The target is a UBC core domain-containing protein from Stentor coeruleus, a member of the ubiquitin-conjugating enzyme fold family. Its site is made largely of loops, with helices alongside.

Target sequence: MRSRACRRLEKELVQIKRDHSSFEVIPSEDEELKWRVIFSAPEDCIYTGEKYALNFTFDDTYPVESPEVVFVGKPPVHEHVYSNGFICLSSLHSGWRPSFTVASTVLSIISMLASAKNKKKPKDDKEVVRTTKGQRSKDQSWEFHDETC

Starting antibody Fv: VH: DVQLQESGPSLVKPSQTLSLTCSVTGDPRLVKELSWIRKFPGNRLEYMGYVNPINIKYYNPSLKSRISITRDTSKNQYYLDLNSVTTEDTATYYCANKHFNYWGQGTLVTVSA VL: DIVLTQSPATLSVTPGNSVSLSCRASQSIDLGLHWYQQKSHESPRLLIKAADILNSGIPSRFSGSGSGTDFTLSINSVETEDFGMYFCQQRYGSVLTFGGGTKLEIK

The predicted pose of the binder on its target:
């Protein structure tokens, strides 16, 4: 609660509830610095009517370093989203800036989904999922609601 | 807990390719991306690049034409190839995880005729 | 590339006294500076994350401060195991660089 990351996330939660009431943010009860964010697909896109869940994992250097962000449950079928939930988006990696927020990250993902014209997996999906199997399984086992996915 | 260990030749001739292996034992989830760093004589450290779980790679621009970082997760191994080496590539080479809280012990590679 | 300049190059201290090590960045890196210790024949050891966050398992006599371009590592009451090299490193973007190091030695 006293860390810089915790104080920043407390402020962000207030701002999301005020400015992005359509996002459902579920902080973990048992693990500090983990959030579940549930959002609806944007209107007028090939995903309209669908809901998605993201797991955000922060460390105590947040927002200096990016959060880890993965889809949980059933991820969207998208050319930048692997079937294990991993997301190929530069703002989550080399393009991260400390001024970015959970809200801006969710909006970037929404924008990515809104621009898709076809439901296609990445060409290397099977290879990446196979080679990352051990690294992903623990991140997906933590959740309040992931058992429905 | 995870342990990282570098292995490879200690002597490489100029113009050859330096090839190193980083072996991972323990919990592989603690290696979220694998970085290579080298320390020159005189204590100068240089970040070389990384590879992450979805095969995204970053190379230091100063090395970009010569460097390749790859992995084999079935063996829990990561590889560094540095082409066309010169004596200026003599250094101790380290692998480290994303947060740099786990490092290998380092391996000295000397480039000499 | 962001250049990190550490000063002094060498700092001699009697155990029990306190010291401060400086790292200056060539441009603002906000809080994106990290501190490492490296003793002879050992791998670097992460001390301080993101300017002022003490890494797990590091003694509380170590602390960090600063933001923007000027950063300080402080060691309160230096102990004999603290002698060695200290490096700063920036993680502001994808291009990571290290400072030239400060050698902490017994006076």
């Amino acid at each position: 609660m006293r860390s810089r990351a915790c104080r920043r996330l407390e402020k962000e939660l207030v701002q999301i509830k005020r400015d992005h009431s359509s996002f459902e943010v579920i902080p973990s009860e048992d693990e500090e610095l983990k959030w579940r964010v549930i959002f609806s697909a944007p209107e007028d896109c090939i995903y309209t009517g669908e809901k998605y869940a993201l797991n955000f994992t922060f460390d105590d250097t947040y927002p200096v370093e990016s959060p880890e962000v993965v889809f949980v449950g059933k991820p969207p079928v998208h050319e930048h989203v692997y079937s294990n939930g991993f997301i190929c988006l530069s703002s989550l990696h080399s393009g991260w800036r400390p001024s970015f927020t959970v809200a801006s990250t969710v909006l970037s993902i929404i924008s990515m989904l809104a621009s898709a014209k076809n439901k296609k997996k990445p060409k290397d999906d099977k290879e990446v999922v196979r080679t990352t199997k051990g690294q992903r399984s623990k991140d997906q086992s933590w959740e309040f609601h992931d058992e429905t996915c | 807990d995870v342990q990282l260990q570098e292995s490879g030749p200690s002597l490489v001739k100029p113009s050859q390719t330096l090839s190193l292996t980083c072996s991972v034992t323990g919990d592989p989830r603690l290696v979220k991306e694998l970085s290579w760093i080298r320390k020159f004589p005189g204590n100068r450290l240089e970040y070389m690049g990384y590879v992450n779980p979805i095969n995204i790679k970053y190379y230091n621009p100063s090395l970009k034409s010569r460097i390749s970082i790859t992995r084999d997760t079935s063996k829990n191994q990561y590889y560094l190839d540095l082409n066309s080496v010169t004596t200026e590539d003599t250094a101790t080479y380290y692998c480290a995880n994303k947060h740099f809280n786990y490092w290998g012990q380092g391996t000295l590679v000397t480039v000499s005729a | 590339d962001i250049v990190l300049t550490q000063s002094p190059a060498t700092l001699s201290v009697t155990p029990g006294n306190s010291v401060s090590l400086s790292c200056r960045a060539s441009q603002s890196i906000d809080l994106g500076l990290h501190w490492y210790q490296q003793k002879s024949h050992e791998s670097p050891r992460l001390l301080i994350k993101a300017a002022d966050i003490l890494n797990s398992g590091i003694p509380s006599r170590f602390s960090g401060s600063g933001s923007g371009t000027d950063f300080t590592l402080s060691i309160n009451s230096v102990e004999t195991e603290d002698f060695g090299m200290y490096f700063c490193q920036q993680r502001y973007g994808s291009v990571l660089t290290f400072g030239g190091g400060t050698k902490l030695e017994i006076k």

Numbering is sequential along each chain. At the outset, VH sits against target Y82, F86, C88, V128, T131 and Q135, while VL meets target R4, D60, T61, V64 and E65. All structures and binding changes here come from a model's predictions, not from measurement.

## Step 1: VH 29

VH R29->H alters a CDR-H1 residue that rests against target Q135. Predicted binding hardly moves, so the starting design remains the current lead. The histidine contacts target Q135 and R136 and hydrogen-bonds to their backbone, but these additions bring no evident benefit.

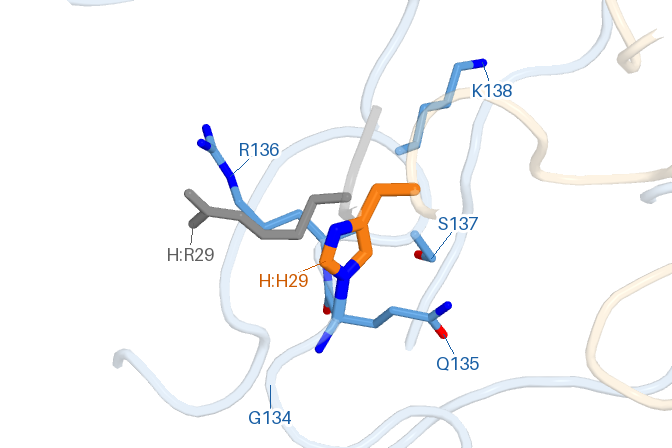
VH R29->H beside target Q135 and R136, with the old side chain gray, the new one orange and target residues blue. Here and below, any dashes link polar atoms that lie close in one sampled model; some don't hold up in repeat predictions, and the text doesn't count them.

## Step 2: VL 50 and 52

VL A50->I + D52->E acts on CDR-L2. A50 lies against target T61 and V64, its backbone hydrogen-bonded to target R4, and D52 forms a salt bridge with that arginine. The pair is predicted to diminish binding and is dropped. The model cannot place the binder reliably. Both side chains grow, so crowding is plausible, though either could be responsible.

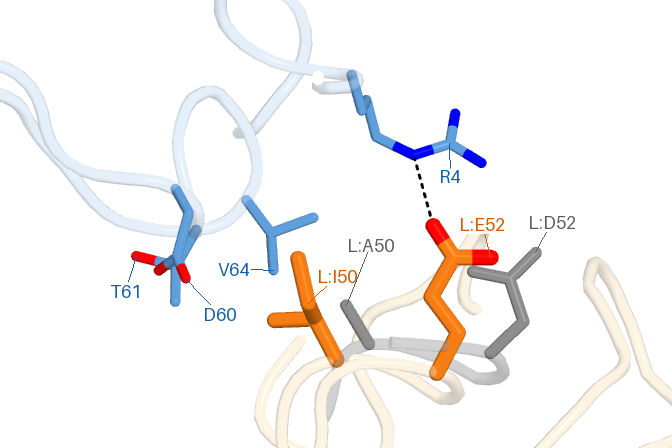
VL A50->I + D52->E near target R4, D60, T61 and V64.

## Step 3: VH 53

In CDR-H2, VH P53->H replaces a proline that only grazes target V128 and T132. This is predicted to boost binding and becomes the current lead. The histidine lies against target F86 and T132, probably filling space that proline could not reach. VH K32 also gains contact with target Q135, including a hydrogen bond to its backbone.

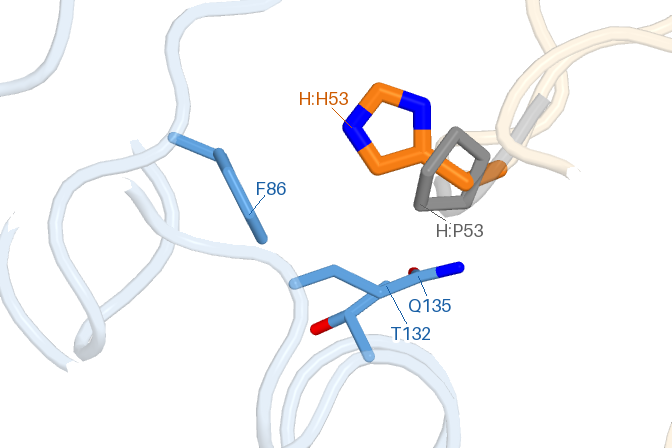
VH P53->H with target F86, T132 and Q135.

## Step 4: VL 32 and 52

VL G32->A + D52->S changes a CDR-L1 glycine that skims target V64 and the aspartate paired with target R4. The variant is superior by the score, and both replacements are carried forward. Alanine's methyl group meets V64, while the serine makes little contact with R4 and VL I53 now leans on it. Added nonpolar contact may outweigh the lost salt bridge, which is evidently dispensable here.

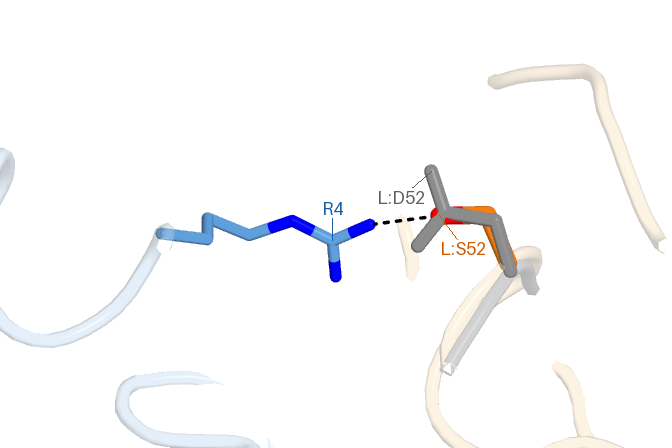
VL D52->S next to target R4.

## Step 5: VH 54

VH I54->T concerns the CDR-H2 residue nestled among target Y82, F86, C88 and V128, with a backbone hydrogen bond to Y82. Predicted binding falls sharply, and the isoleucine stays. No dependable pose emerges. Threonine keeps the branching but is smaller and polar, so it probably leaves this hydrophobic patch poorly covered.

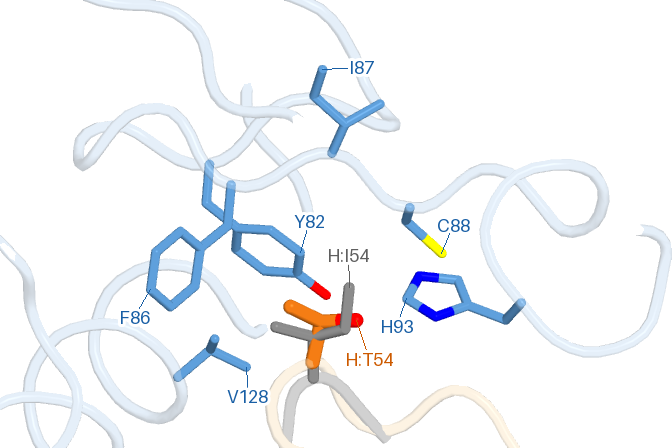
VH I54->T among target Y82, F86, C88 and V128.

## Step 6: VH 31 and 58

VH V31->I + Y58->N involves two marginal contacts, with target Q135 and S94 respectively. Together they are predicted to be helpful and join the current lead. The backbone of I31 hydrogen-bonds to Q135, N58 settles against S94, and VL D30 reaches target P98. The loops may simply seat better, but neither replacement can be credited alone.

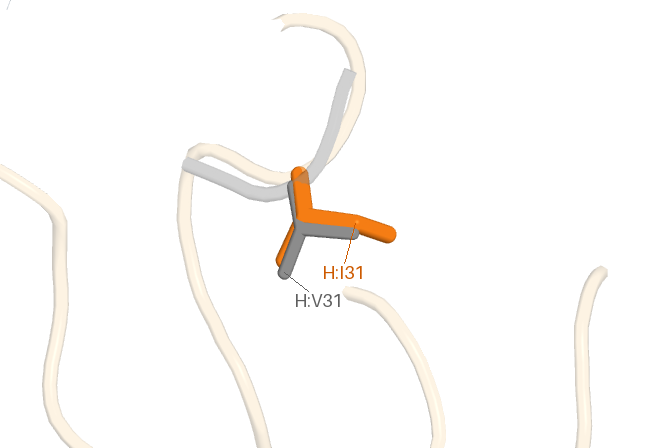
VH V31->I, with no target residue near enough to draw.

## Step 7: VH 32 and 54

Next comes VH K32->R + I54->Y. The lysine in CDR-H1 forms a salt bridge with target E68 and holds target Q135, while the isoleucine covers the patch around target F86. The result is far inferior by the score and is discarded. The binder's placement becomes uncertain. Tyrosine may be too bulky for the patch, although the arginine could contribute despite keeping the charge.

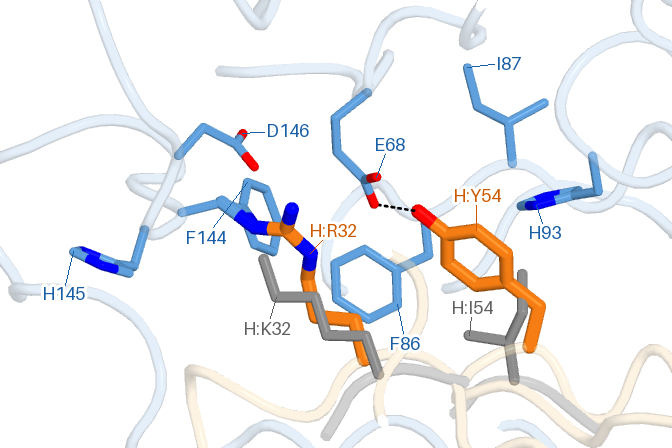
VH K32->R + I54->Y near target E68, F86, I87 and H93.

## Step 8: VH 32 and 56

VH K32->L + I56->L alters the partner of target E68 and Q135, along with a CDR-H2 residue lying on target C88 and H93. The model predicts diminished binding, so neither is kept. L56 preserves its predecessor's contacts. L32 still touches Q135 but forms neither the salt bridge nor the hydrogen bond, making it the likelier cause. VH R29 also loses its backbone bond to Q135.

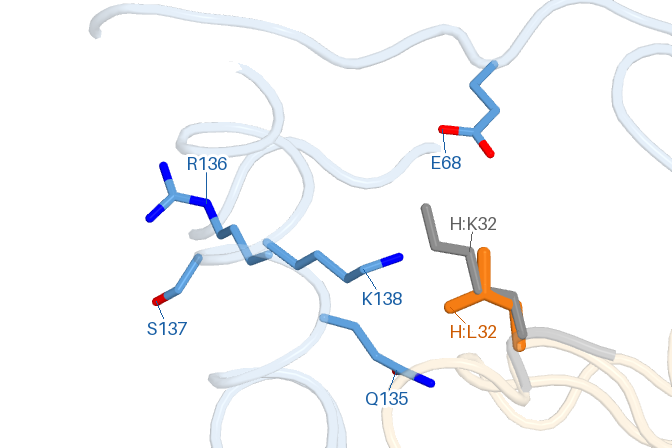
VH K32->L with target E68 and Q135.

## Step 9: VH 50 and VL 31

VH Y50->H + VL L31->M replaces a tyrosine hydrogen-bonded to the backbone of target S94 and a leucine resting on target R4. The pair is predicted to be harmless but no help, and the current lead stands. Methionine keeps the R4 contact, whereas histidine has no lasting partner. The tyrosine's bond therefore seems to matter little, unless methionine offsets its loss.

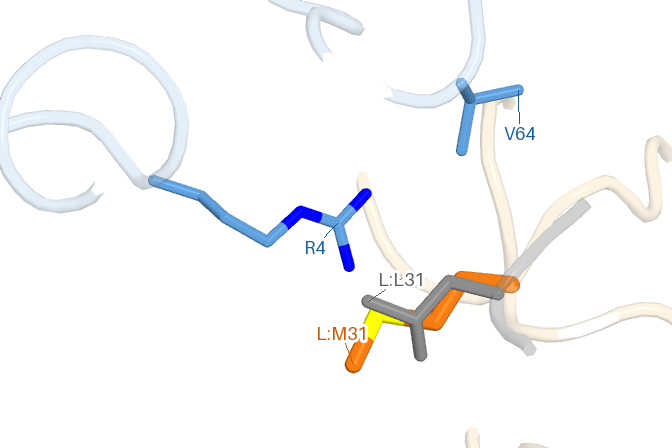
VL L31->M beside target R4 and V64.

## Step 10: VH 30 and 54

VH L30->G + I54->P combines a CDR-H1 position lacking regular target contact with the isoleucine on the target F86 patch. This is predicted to be very harmful and is set aside. The binder shifts, proline merely brushes target V128, and VH K32 lets go of target E68 and Q135. Lost hydrophobic packing is a likely cause, though glycine may also loosen its loop.

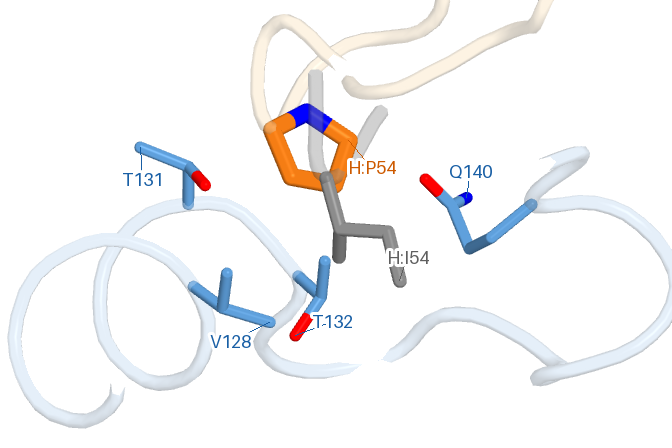
VH I54->P near target V128, T131 and T132, with the old binder laid onto the new pose.

## Step 11: VH 29, 33 and 100

In VH R29->I + E33->Q + F100->M, only the arginine has a consistent contact, a backbone hydrogen bond to target Q135. The trio is predicted to boost binding, and all three enter the current lead. I29 retains that bond, while Q33 and M100 have no stable target partner. VL S94 gains contact with target S94 as VH Y50 loses its packing there. These small changes do not clearly explain the gain.

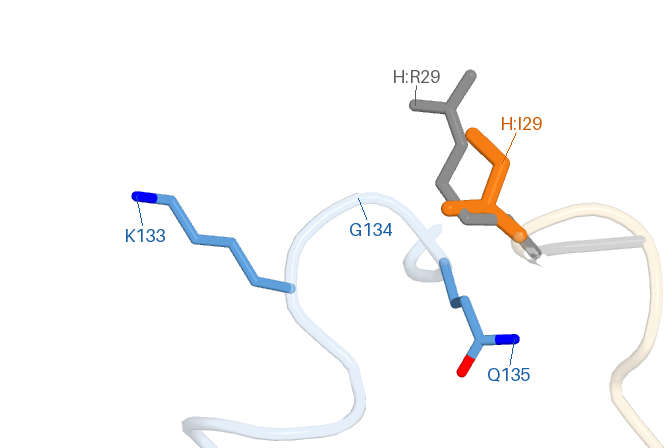
VH R29->I alongside target K133, G134 and Q135.

## Step 12: VH 29 and 32

VH I29->R + K32->L changes two residues bonded to target Q135, the lysine also pairing with target E68. By the score this is inferior, so I29 and K32 remain. Both newcomers touch Q135 without hydrogen-bonding to it, and the salt bridge disappears. That loss echoes step 8, and the restored arginine may add repulsion from nearby target R136.

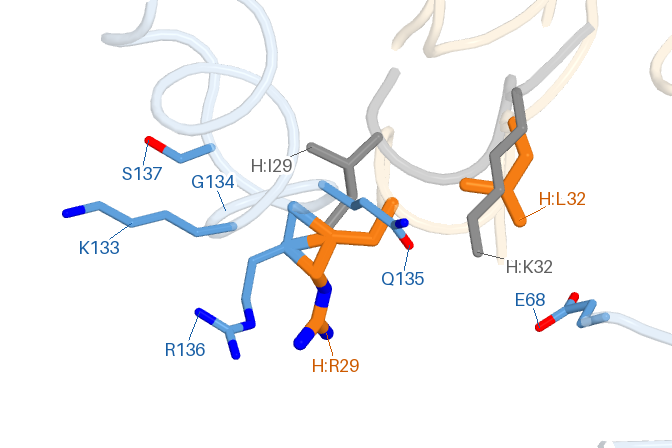
VH I29->R + K32->L with target E68, Q135 and R136.

## Step 13: VH 31, VL 52 and 91

VH I31->M + VL S52->G + VL R91->F spans three polar contacts. I31 bonds through its backbone to target Q135, S52 by now hydrogen-bonds to target R4, and R91 in CDR-L3 pairs with target E65. The combination is predicted to be harmful and is not adopted. Methionine keeps its bond, glycine scarcely reaches R4, and phenylalanine lies against target V64 and E65. Trading a salt bridge for a nonpolar ring may be costly, but hydrogen bonds also rearrange across VH.

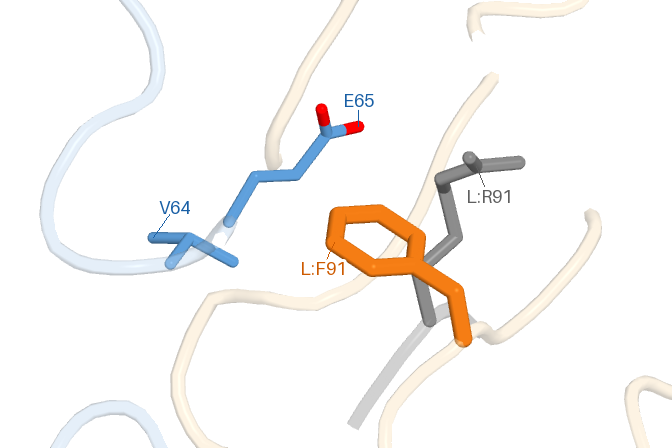
VL R91->F against target V64 and E65.

## Step 14: VH 28

VH P28->F replaces a CDR-H1 proline at the fringe of target Q135. The score is essentially unchanged, as is the current lead. Phenylalanine finds no persistent contact, suggesting that this position lies outside the useful interface.

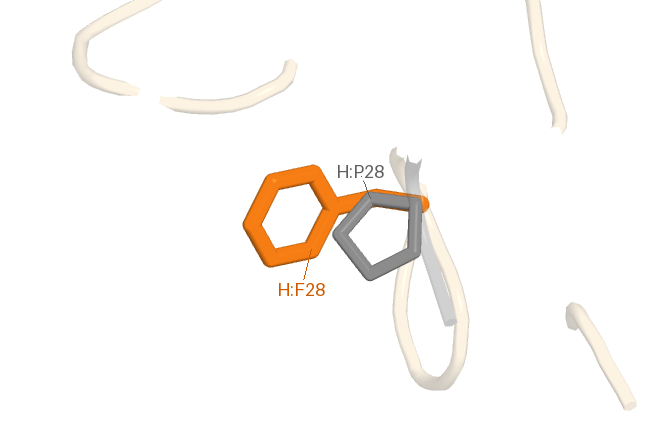
VH P28->F, with no target residue within drawing range.

## Step 15: VH 31 and 55, VL 34

VH I31->Y + VH N55->D + VL H34->Y changes one residue bonded to target Q135 and two with only glancing contacts. N55 lies by target D124, E127 and V128, and H34 by target E65. Binding is predicted to diminish greatly, and none is retained. Y34 hydrogen-bonds to E65, but the binder moves and VH 29, 31 and 32 all lose their hydrogen bonds to Q135. The bulky tyrosines may displace it, and the disengaged D55 may be repelled by the target's acidic residues.

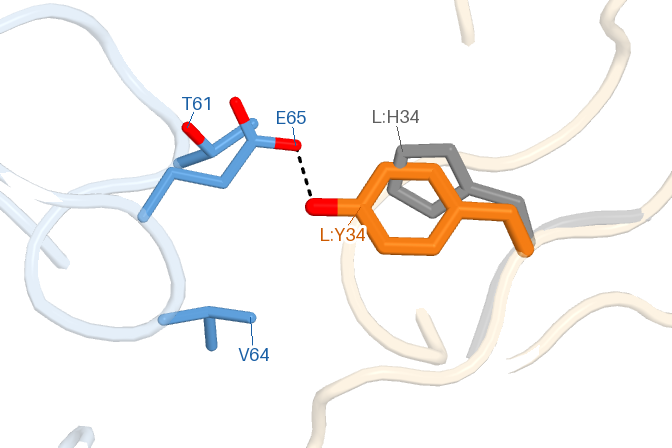
VL H34->Y near target T61, V64 and E65.

## Step 16: VH 56 and VL 50

VH I56->F + VL A50->L enlarges the residue on target C88 and H93 and the one beside target R4, T61 and V64. The variant proves much inferior by the score and is left behind. Phenylalanine trades C88 for target S90. Leucine keeps T61 and V64, but VL 50, 52 and 53 all lose hold of R4. As in step 2, a larger residue at VL 50 may push CDR-L2 away, though neither step tests it alone.

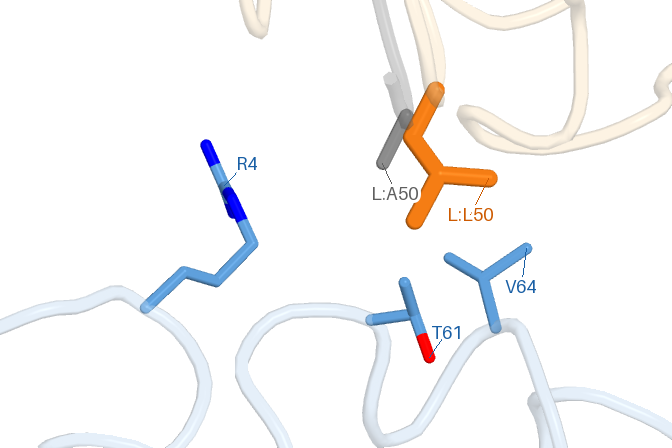
VL A50->L with target R4, T61 and V64.

## The final design

The best design is the lead from step 11, carrying VH R29->I + V31->I + E33->Q + P53->H + Y58->N + F100->M and VL G32->A + D52->S. It is predicted to bind far better than the start, with a confidently modelled interface.

Final sequence: VH: DVQLQESGPSLVKPSQTLSLTCSVTGDPILIKQLSWIRKFPGNRLEYMGYVNHINIKNYNPSLKSRISITRDTSKNQYYLDLNSVTTEDTATYYCANKHMNYWGQGTLVTVSA VL: DIVLTQSPATLSVTPGNSVSLSCRASQSIDLALHWYQQKSHESPRLLIKAASILNSGIPSRFSGSGSGTDFTLSINSVETEDFGMYFCQQRYGSVLTFGGGTKLEIK

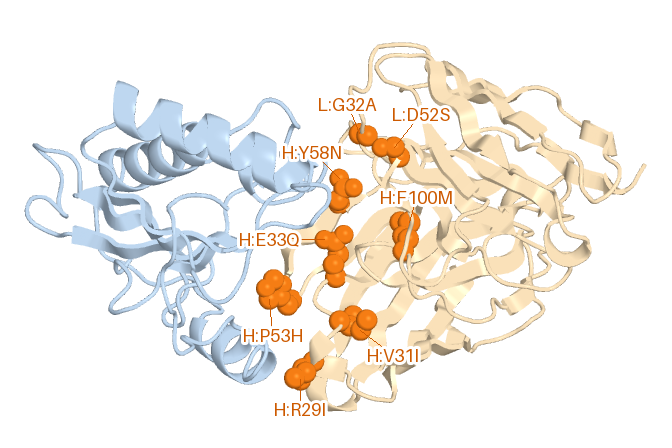
The final complex, target pale blue and binder pale orange, with side chains that differ from the start as orange spheres.

## What this target wants

The predictions favor a medium-sized hydrophobic anchor, isoleucine at VH 54, on target Y82, F86, C88 and V128. Histidine at VH 53 extends this packing to target T132, and an aliphatic VH 56 covers target C88 and H93. They also favor lysine at VH 32 for target E68 and Q135, with backbone bonds to Q135 from VH 29 and 31.

In VL, the preferred designs keep small residues at 32, 50 and 52, close to target R4, T61 and V64. Basic side chains at VL 49 and 91 meet target D60 and E65, although K49 is never varied.

The clearest thing to avoid is a smaller, polar residue at VH 54. On the weaker evidence of combined replacements, the predictions also disfavor proline or tyrosine there, loss of charge at VH 32 or VL 91, extra bulk at VL 50, aromatic rings at VH 31, VH 56 or VL 34, and an acid at VH 55.